# Fitting a nanobody to a DUF1883 protein

Let's begin with a proline. It sat in a helix of our target, a DUF1883 domain-containing protein, showing its small nonpolar ring right beside a charged glutamate.

Here is the target: MSEKSFVEYAWDFLERGSVLVVTLSGPANLRLMDPENFAAYQDGEQHKFHGGLARRAPYRIKVPRSGPWYLAIDLDGLGTRGVRHSVDVQEPVKFEP

And here is the starting nanobody: QWQLVESGGGLVQAGGSLRLSCTASGFPISDFYSAWYRQTAGNEREWVAFIATSGSTYYAKSVKGRFTISRDNAKNTVYLQMNSLKPEDTAVYYCATFGRTGGGRLTFHWGQGTPVTVSS

Modelled complex:
């Protein structure tokens, strides 16, 4: 049994093109994952994610497909603790063609 | 062992209907989120519909109003009722379940898929 080494946000549904606006008090890894990849991430297995190392805030991540999503915030490889965080969701911008 | 088995796929004329079933064994489906995905040749799997443990349902824009996801806890089965089918709905349909077990970790399981062909 392993302890969590990350903070998570979960959404039952995010629409394609929504933007996650992440505010951080310091650098952190941001990993937006679908449920399959989040399960793999938890298990230390190969996984795919959107996002990356955020060195500045706010950091913006576009949701690539509609559906359920998980955002993991971790400090792996960064040697720090106690990064404060918050996430706002902006709905997709609707443009007429 | 945890398993998901889809059934109900087949060949149908455009405008027709099919009902897909996904029966779980080894775990109670009521404790888990359930979803349907579909995949066409050469493409990644695409989310179709989702039912939360609360019973809340969500649909991809391309199927909203035509498809209905539902759950029968007594039969340990999730359904996808597909109406007004179009040739574009042709795909292999996969059931998926995910949720947390007693240890708090998310588990995720795919079914093996059931093919659906919609002819014009």
């Amino acid at each position: 049994m392993s302890e969590k080494s990350f903070v998570e946000y979960a959404w039952d549904f995010l629409e394609r093109g929504s933007v996650l606006v992440v505010t951080l008090s310091g650098p952190a890894n941001l990993r937006l994952m679908d449920p399959e990849n989040f399960a793999a991430y938890q298990d230390g297995e190969q996984h795919k994610f959107h996002g990356g190392l955020a060195r500045r805030a706010p950091y913006r991540i576009k949701v690539p497909r509609s559906g359920p999503w998980y955002l993991a915030i971790d400090l792996d490889g960064l040697g720090t603790r106690g990064v404060r965080h918050s996430v706002d969701v902006q709905e997709p911008v609707k443009f007429e063609p | 062992q945890w398993q998901l088995v889809e059934s109900g796929g087949g060949l149908v004329q455009a405008g027709g209907s099919l009902r897909l079933s996904c029966t779980a064994s080894g775990f109670p489906i009521s404790d888990f989120y359930s979803a349907w995905y579909r995949q066409t040749a050469g493409n990644e799997r695409e989310w179709v519909a989702f039912i939360a443990t609360s019973g809340s349902t969500y649909y991809a824009k391309s199927v909203k109003g035509r498809f209905t996801i539902s759950r029968d806890n007594a039969k340990n089965t999730v359904y996808l009722q597909m109406n007004s089918l179009k040739p574009e709905d042709t795909a292999v349909y996969y059931c998926a379940t995910f949720g947390r077990t007693g240890g708090g970790r998310l588990t995720f399981h795919w079914g093996q898929g059931t093919p659906v062909t919609v002819s014009s």

Numbering is sequential along each chain, with no antibody scheme. Our proline was the target's P35, and the nanobody's CDR3 gathered around it, while CDR1 and CDR2 faced a target loop carrying D12 and F13. Each design introduced replacements into the running best, initially this starting nanobody. Every structure and outcome here came from computer prediction, and nothing was measured at the bench.

## 1. R105→S and F108→N

In CDR3, R105 formed a salt bridge with the target's D43 and lay against Q42, hydrogen bonding to its backbone. The binder's F108 rested on the target's P35 and E36. With small polar replacements at both positions, the design scored far below the start. No reliable pose emerged, and either the lost charge or the lost ring could have been responsible.

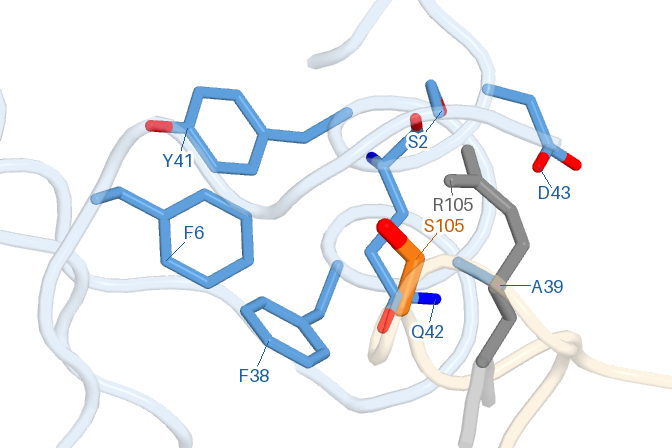
R105→S laid onto the earlier pose, with the old side chain gray, the new one orange, and target residues including Q42 and D43 blue. In every panel, a dashed line is a polar contact in that particular model; some don't hold up in repeat predictions, and the text doesn't count them.

## 2. L106→T

Nearby, the binder's L106 nestled among the target's P35, F38 and Y70, with its backbone hydrogen bonded to Q42. Threonine here ranked far worse. It kept the backbone bond and the F38 contact but lost P35 and Y70, suggesting that this hydrophobic patch needed a larger, less polar partner.

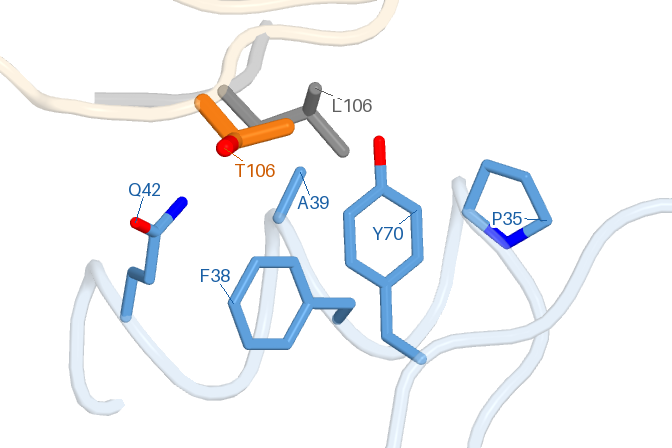
L106→T beside the target's P35, F38, A39, Q42 and Y70.

## 3. F98→T

Now consider F98 in CDR3, whose ring spanned the target's prolines P35 and P68. Replacing it with threonine was expected to hurt badly. The short side chain touched only P35, so the likely cost was the broken span to P68.

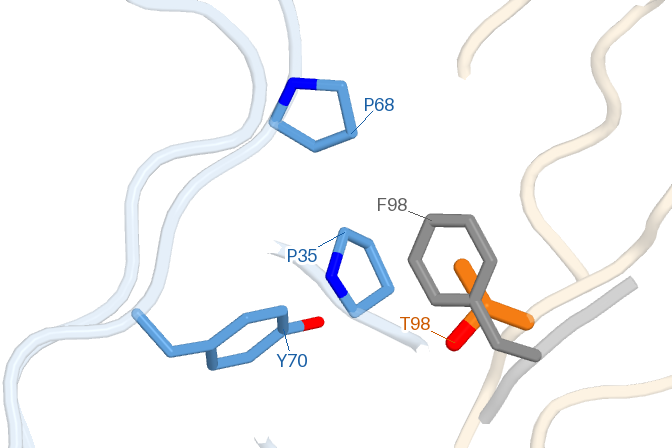
F98→T with the target's P35, P68 and Y70.

## 4. F108→R

The binder's F108 lay against the target's P35 and acidic E36. What would a positive charge do there? The design ranked far worse.

Arginine made salt bridges with the target's E36 and E45 and touched A39, but left P35. The pose also shifted: the binder's F98 traded P68 for E36, and its W47 lost the target's S66. Apparently, pairing charges could not repay the disturbed packing.

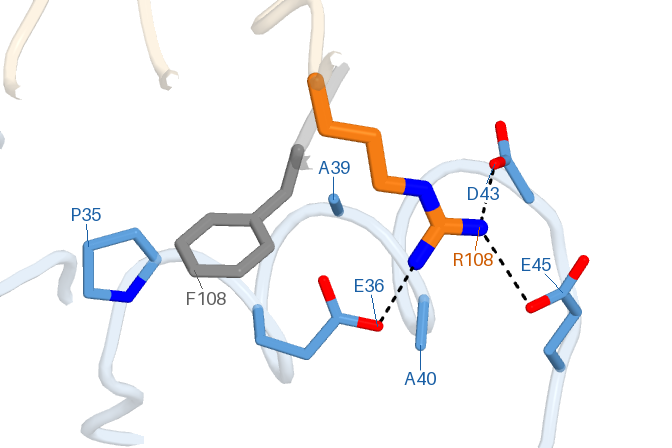
F108→R near the target's P35, E36, A39 and E45.

## 5. T107→L

The binder's T107, also in CDR3, had no lasting contact with the target. With leucine in its place, the design scored level with the start, and the replacement was not kept. Leucine found no steady partner either, which probably explains the indifference.

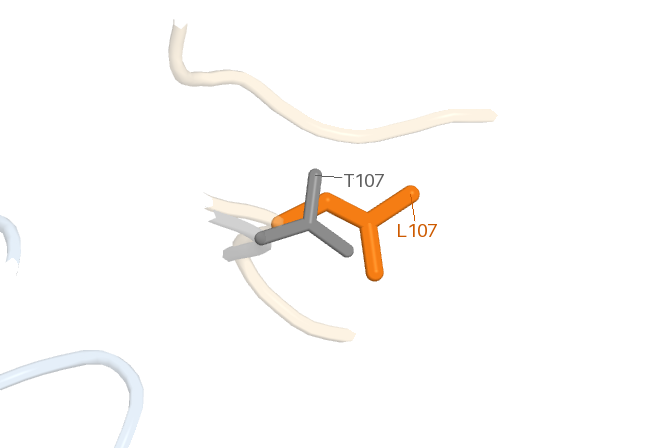
T107→L, with no target residue close enough to be drawn.

## 6. Y58→L and R100→S

In CDR2, Y58 leaned on the target's F13. In CDR3, R100 formed a salt bridge with the target's E8 while sitting near the like charge of K4. Together, their replacements scored far below the running best. The complex could not be placed with confidence, so we cannot say whether the ring, the salt bridge or both were missed.

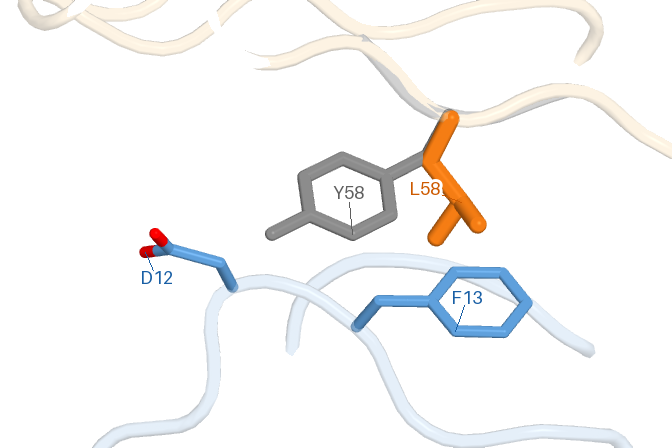
Y58→L laid onto the earlier pose, beside the target's D12 and F13.

## 7. F98→M

Back at the binder's F98, between the target's P35 and P68, the replacement was methionine, hydrophobic and flexible. This design ranked far worse. Methionine held P35 but lost P68, which the binder's W47 now touched. Hydrophobicity alone seemed insufficient, perhaps because a flat aromatic face stacks especially well against proline.

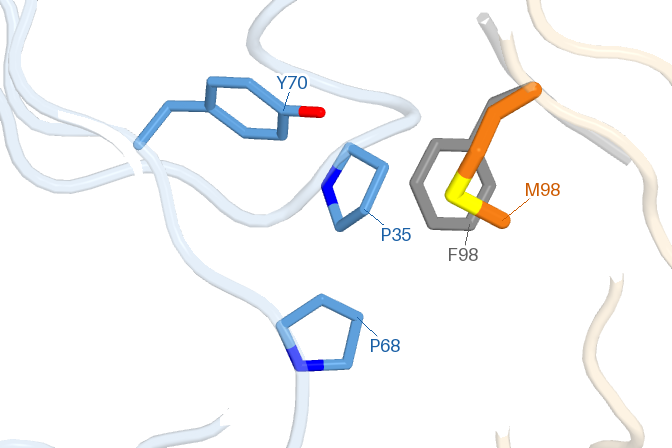
F98→M among the target's P35, P68 and Y70.

## 8. F98→L

Next, branched leucine replaced the same binder ring that joined the target's P35 and P68. It was expected to hurt severely. There was no dependable pose to inspect, but the result fitted the idea that this position needed an aromatic side chain. The start remained the running best.

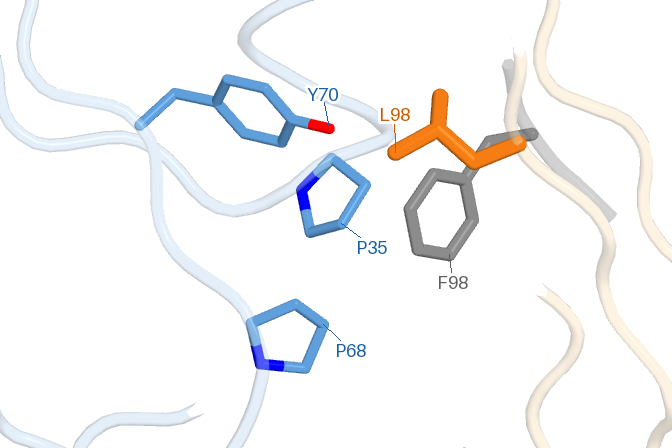
F98→L shown with the target's P35, P68 and Y70.

## 9. F98→W and L106→F

Here two binder side chains grew: F98, which touched the target's P35 and P68, and L106, which touched P35, F38 and Y70. The design scored above the start and became the running best, carrying both replacements forward.

Tryptophan retained the prolines and added packing and a hydrogen bond with the target's Y70. Phenylalanine kept leucine's contacts, including the backbone bond to the target's Q42, and reached A39 too. Fuller coverage of this patch plausibly helped, although this design alone could not divide the credit.

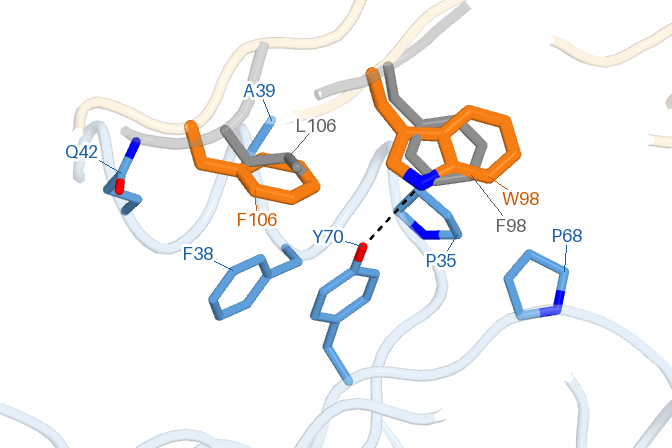
L106→F and F98→W against the target's P35, F38, A39, Q42, P68 and Y70.

## 10. W98→Y

The binder's new W98 contacted the target's P35, P68 and Y70. Tyrosine in its place ranked about the same, and tryptophan stayed. Tyrosine covered the prolines without engaging Y70, while the binder's W47 picked up P68. An aromatic span between the prolines therefore looked more important than the hydrogen bond.

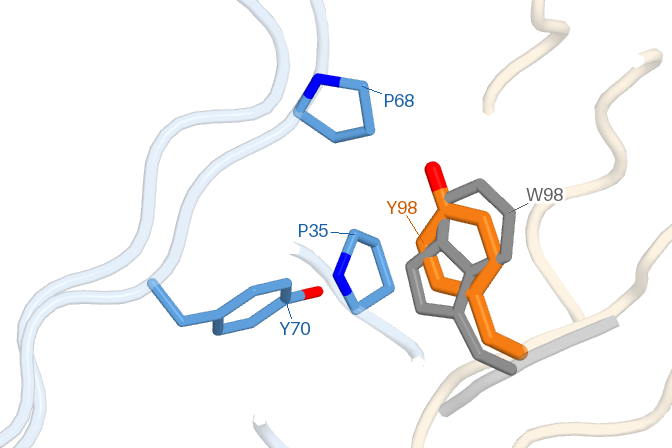
W98→Y next to the target's P35, P68 and Y70.

## 11. R105→I and F108→W

In the running best, R105 paired with the target's D43, and F108 covered the target's P35 and E36. With isoleucine and tryptophan at these positions, the design ranked worse. Tryptophan preserved the old ring's contacts, whereas isoleucine gave up the salt bridge and touched the target's M1. The lost charge pair is a reasonable suspect, though the bulkier ring may also have contributed.

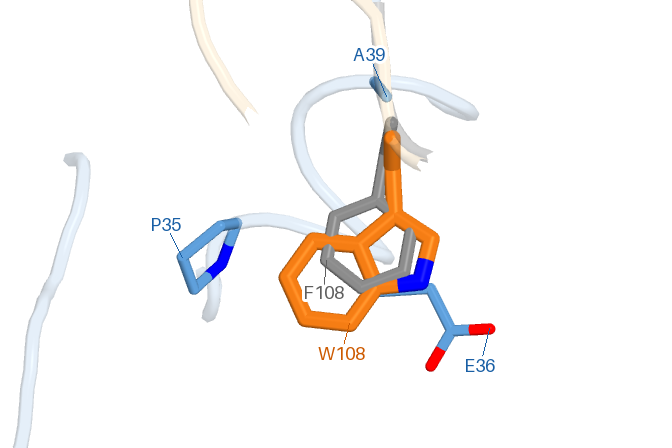
F108→W beside the target's P35, E36 and A39.

## 12. Y33→T

Let's move to CDR1, where Y33 lay against the target's D12 and hydrogen bonded to it. Threonine was expected neither to help nor to hurt, and was not adopted. It made no steady target contact, and the binder's W98 also lost its hold on the target's Y70. Those interactions appeared dispensable in this setting.

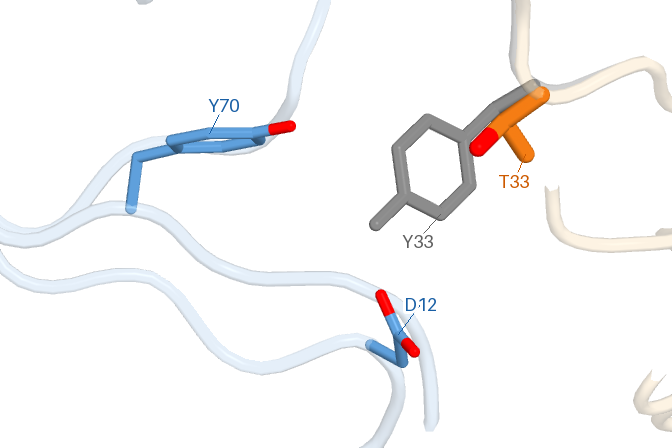
Y33→T with the target's D12 and Y70.

## 13. A52→T

In CDR2, A52 only grazed the target's D12. Replacing it with threonine gave a design that ranked better, and T52 joined the running best. The new side chain settled against D12 with no hydrogen bond seen, so the benefit probably came from filling a small gap.

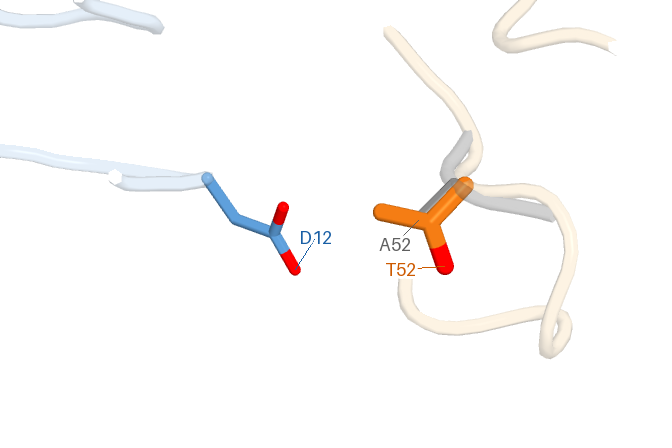
A52→T beside the target's D12.

## 14. T52→W

The binder's T52, now resting on the target's D12, was then enlarged to tryptophan. This scored far below the running best. Tryptophan both touched D12 and hydrogen bonded to it, but the binder's Y33 and Y58 lost their packing against that aspartate. The large ring seems to have crowded a space that suited threonine.

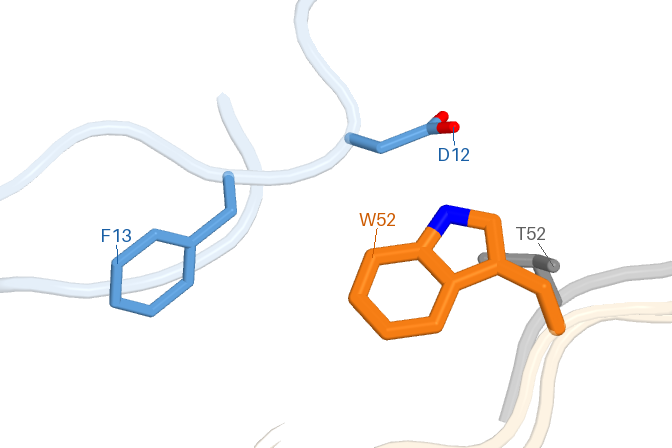
T52→W near the target's D12 and F13.

## 15. Y58→P and F108→V

By now the binder's Y58 contacted the target's D12 and F13, while its F108 still covered P35 and E36. Proline and valine together were expected to hurt greatly. Proline kept only F13, valine kept only P35, and the binder's W110 lost its hydrogen bond to E36. Thinner packing at either site could explain this, as could proline's constraint on the backbone.

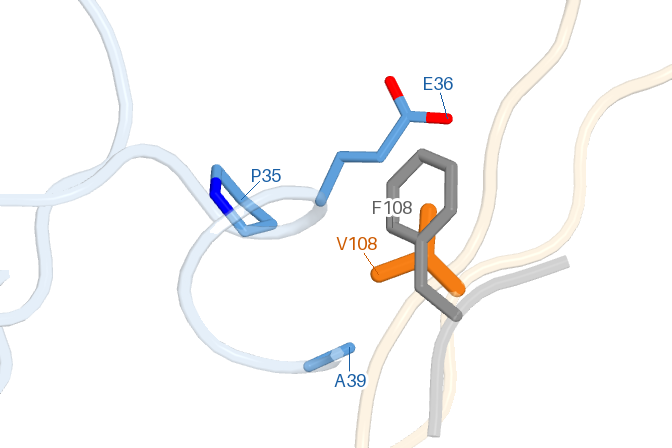
F108→V with the target's P35, E36 and A39.

## 16. Y33→I

Isoleucine next replaced the binder's Y33, which had been touching and hydrogen bonding to the target's D12. The design ranked essentially level with the running best, so tyrosine remained. Isoleucine scarcely reached D12, again suggesting that little depended on this position.

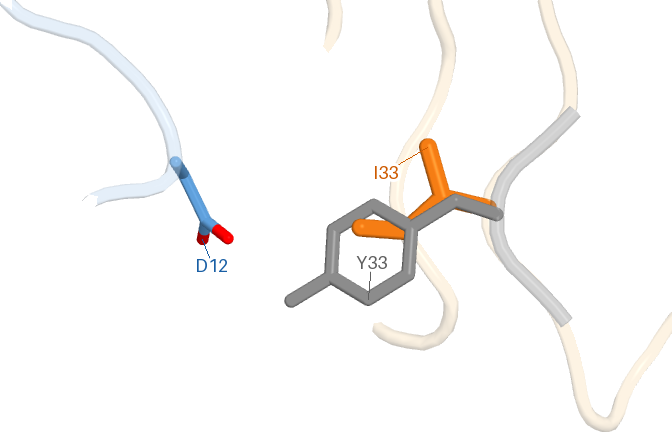
Y33→I near the target's D12.

## 17. F50→V

In CDR2, F50 lay against the target's D12 and P68. With the smaller valine, the design scored above the running best and took its place.

Valine merely brushed D12. Elsewhere, the binder's R100 gained a hydrogen bond to the target's Q42, while the binder's F106 lost its P35 contact and its backbone bond to Q42. These contacts do not clearly explain the gain, though removing bulk may have let the interface resettle.

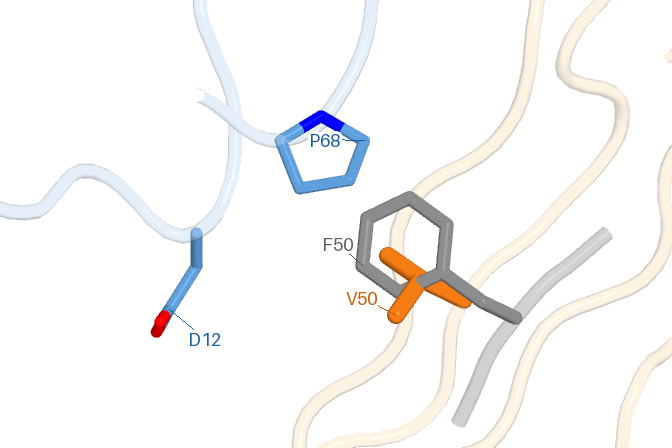
F50→V with the target's D12 and P68.

## 18. W98→V and F108→H

The binder's W98 engaged the target's P35, P68 and Y70, and its F108 met P35 and E36. With valine and histidine there, the design ranked far worse. No trustworthy pose was found. Losing the aromatic ring at position 98 fitted the earlier pattern, but histidine's share could not be separated.

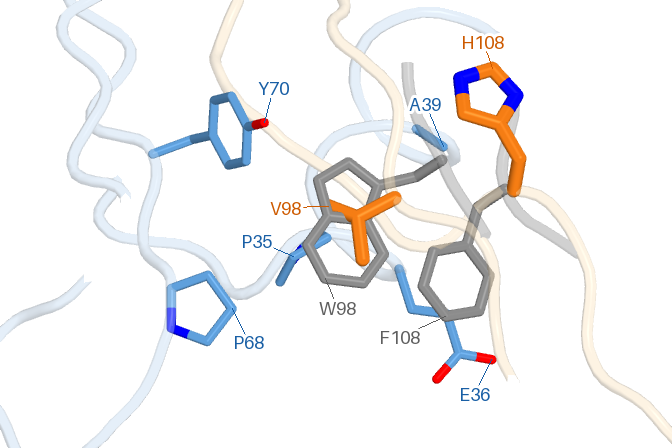
W98→V and F108→H laid onto the earlier pose, with the target's P35, E36, A39, P68 and Y70.

## 19. W98→F

This replacement returned the binder's W98, with its contacts to the target's P35, P68 and Y70, to the original phenylalanine. The design scored about the same, and tryptophan was retained. Phenylalanine held the prolines without Y70, while the binder's F106 regained the target's P35 and its backbone bond to Q42. This hints that L106→F supplied much of the gain in design 9, although the surroundings had since changed.

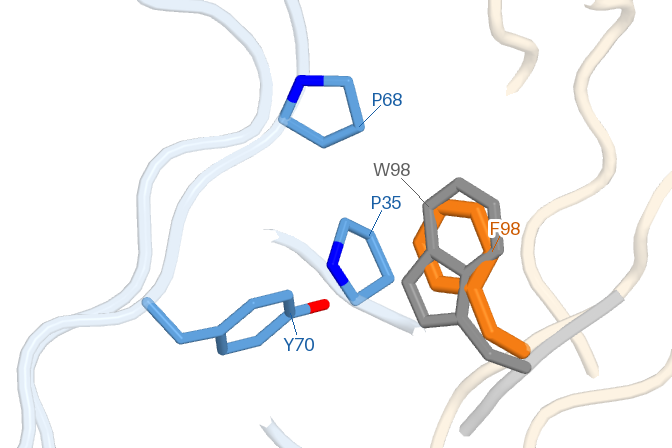
W98→F against the target's P35, P68 and Y70.

## What this target wants from a binder

The overall best was design 17, which carried F50→V, A52→T, F98→W and L106→F. It ranked far better than the start, and its interface was predicted with confidence.

Here is its sequence: QWQLVESGGGLVQAGGSLRLSCTASGFPISDFYSAWYRQTAGNEREWVAVITTSGSTYYAKSVKGRFTISRDNAKNTVYLQMNSLKPEDTAVYYCATWGRTGGGRFTFHWGQGTPVTVSS

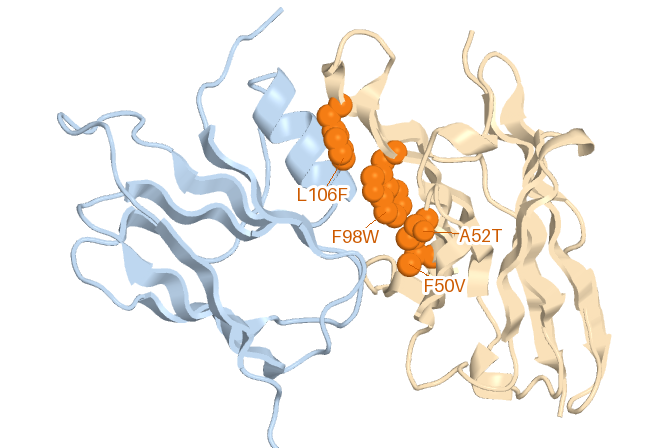
The whole final complex, with the target pale blue, the binder pale orange, and side chains that differ from the start as orange spheres.

So what should you take away? The predictions favored aromatic CDR3 side chains over the target's patch of P35, F38, P68 and Y70. At binder position 98, phenylalanine, tyrosine and tryptophan all served, whereas threonine, methionine and leucine ranked far worse. Position 106 favored a large hydrophobic residue, with phenylalanine in the best design. At 108, the predictions supported keeping phenylalanine against the target's P35 and E36, though only arginine was tested there alone.

Near the target's D12, they favored modest size: valine at binder position 50 and threonine at 52, with tryptophan to be avoided at 52. Binder positions 33 and 107 tolerated the replacements tried.

Around this core, the best design paired its K61, R100 and R105 with the target's E15, E8 and D43, respectively. Its Y58 covered the target's D12 and F13, its W47 lay along F13 and S66 to P68, and its W110 hydrogen bonded to E36. None of these binder residues was replaced alone, so keeping them is simply the cautious choice. Above all, the predictions favored preserving rings against the target's prolines, and avoiding new salt bridges or hydrogen bonds that came at the expense of existing packing.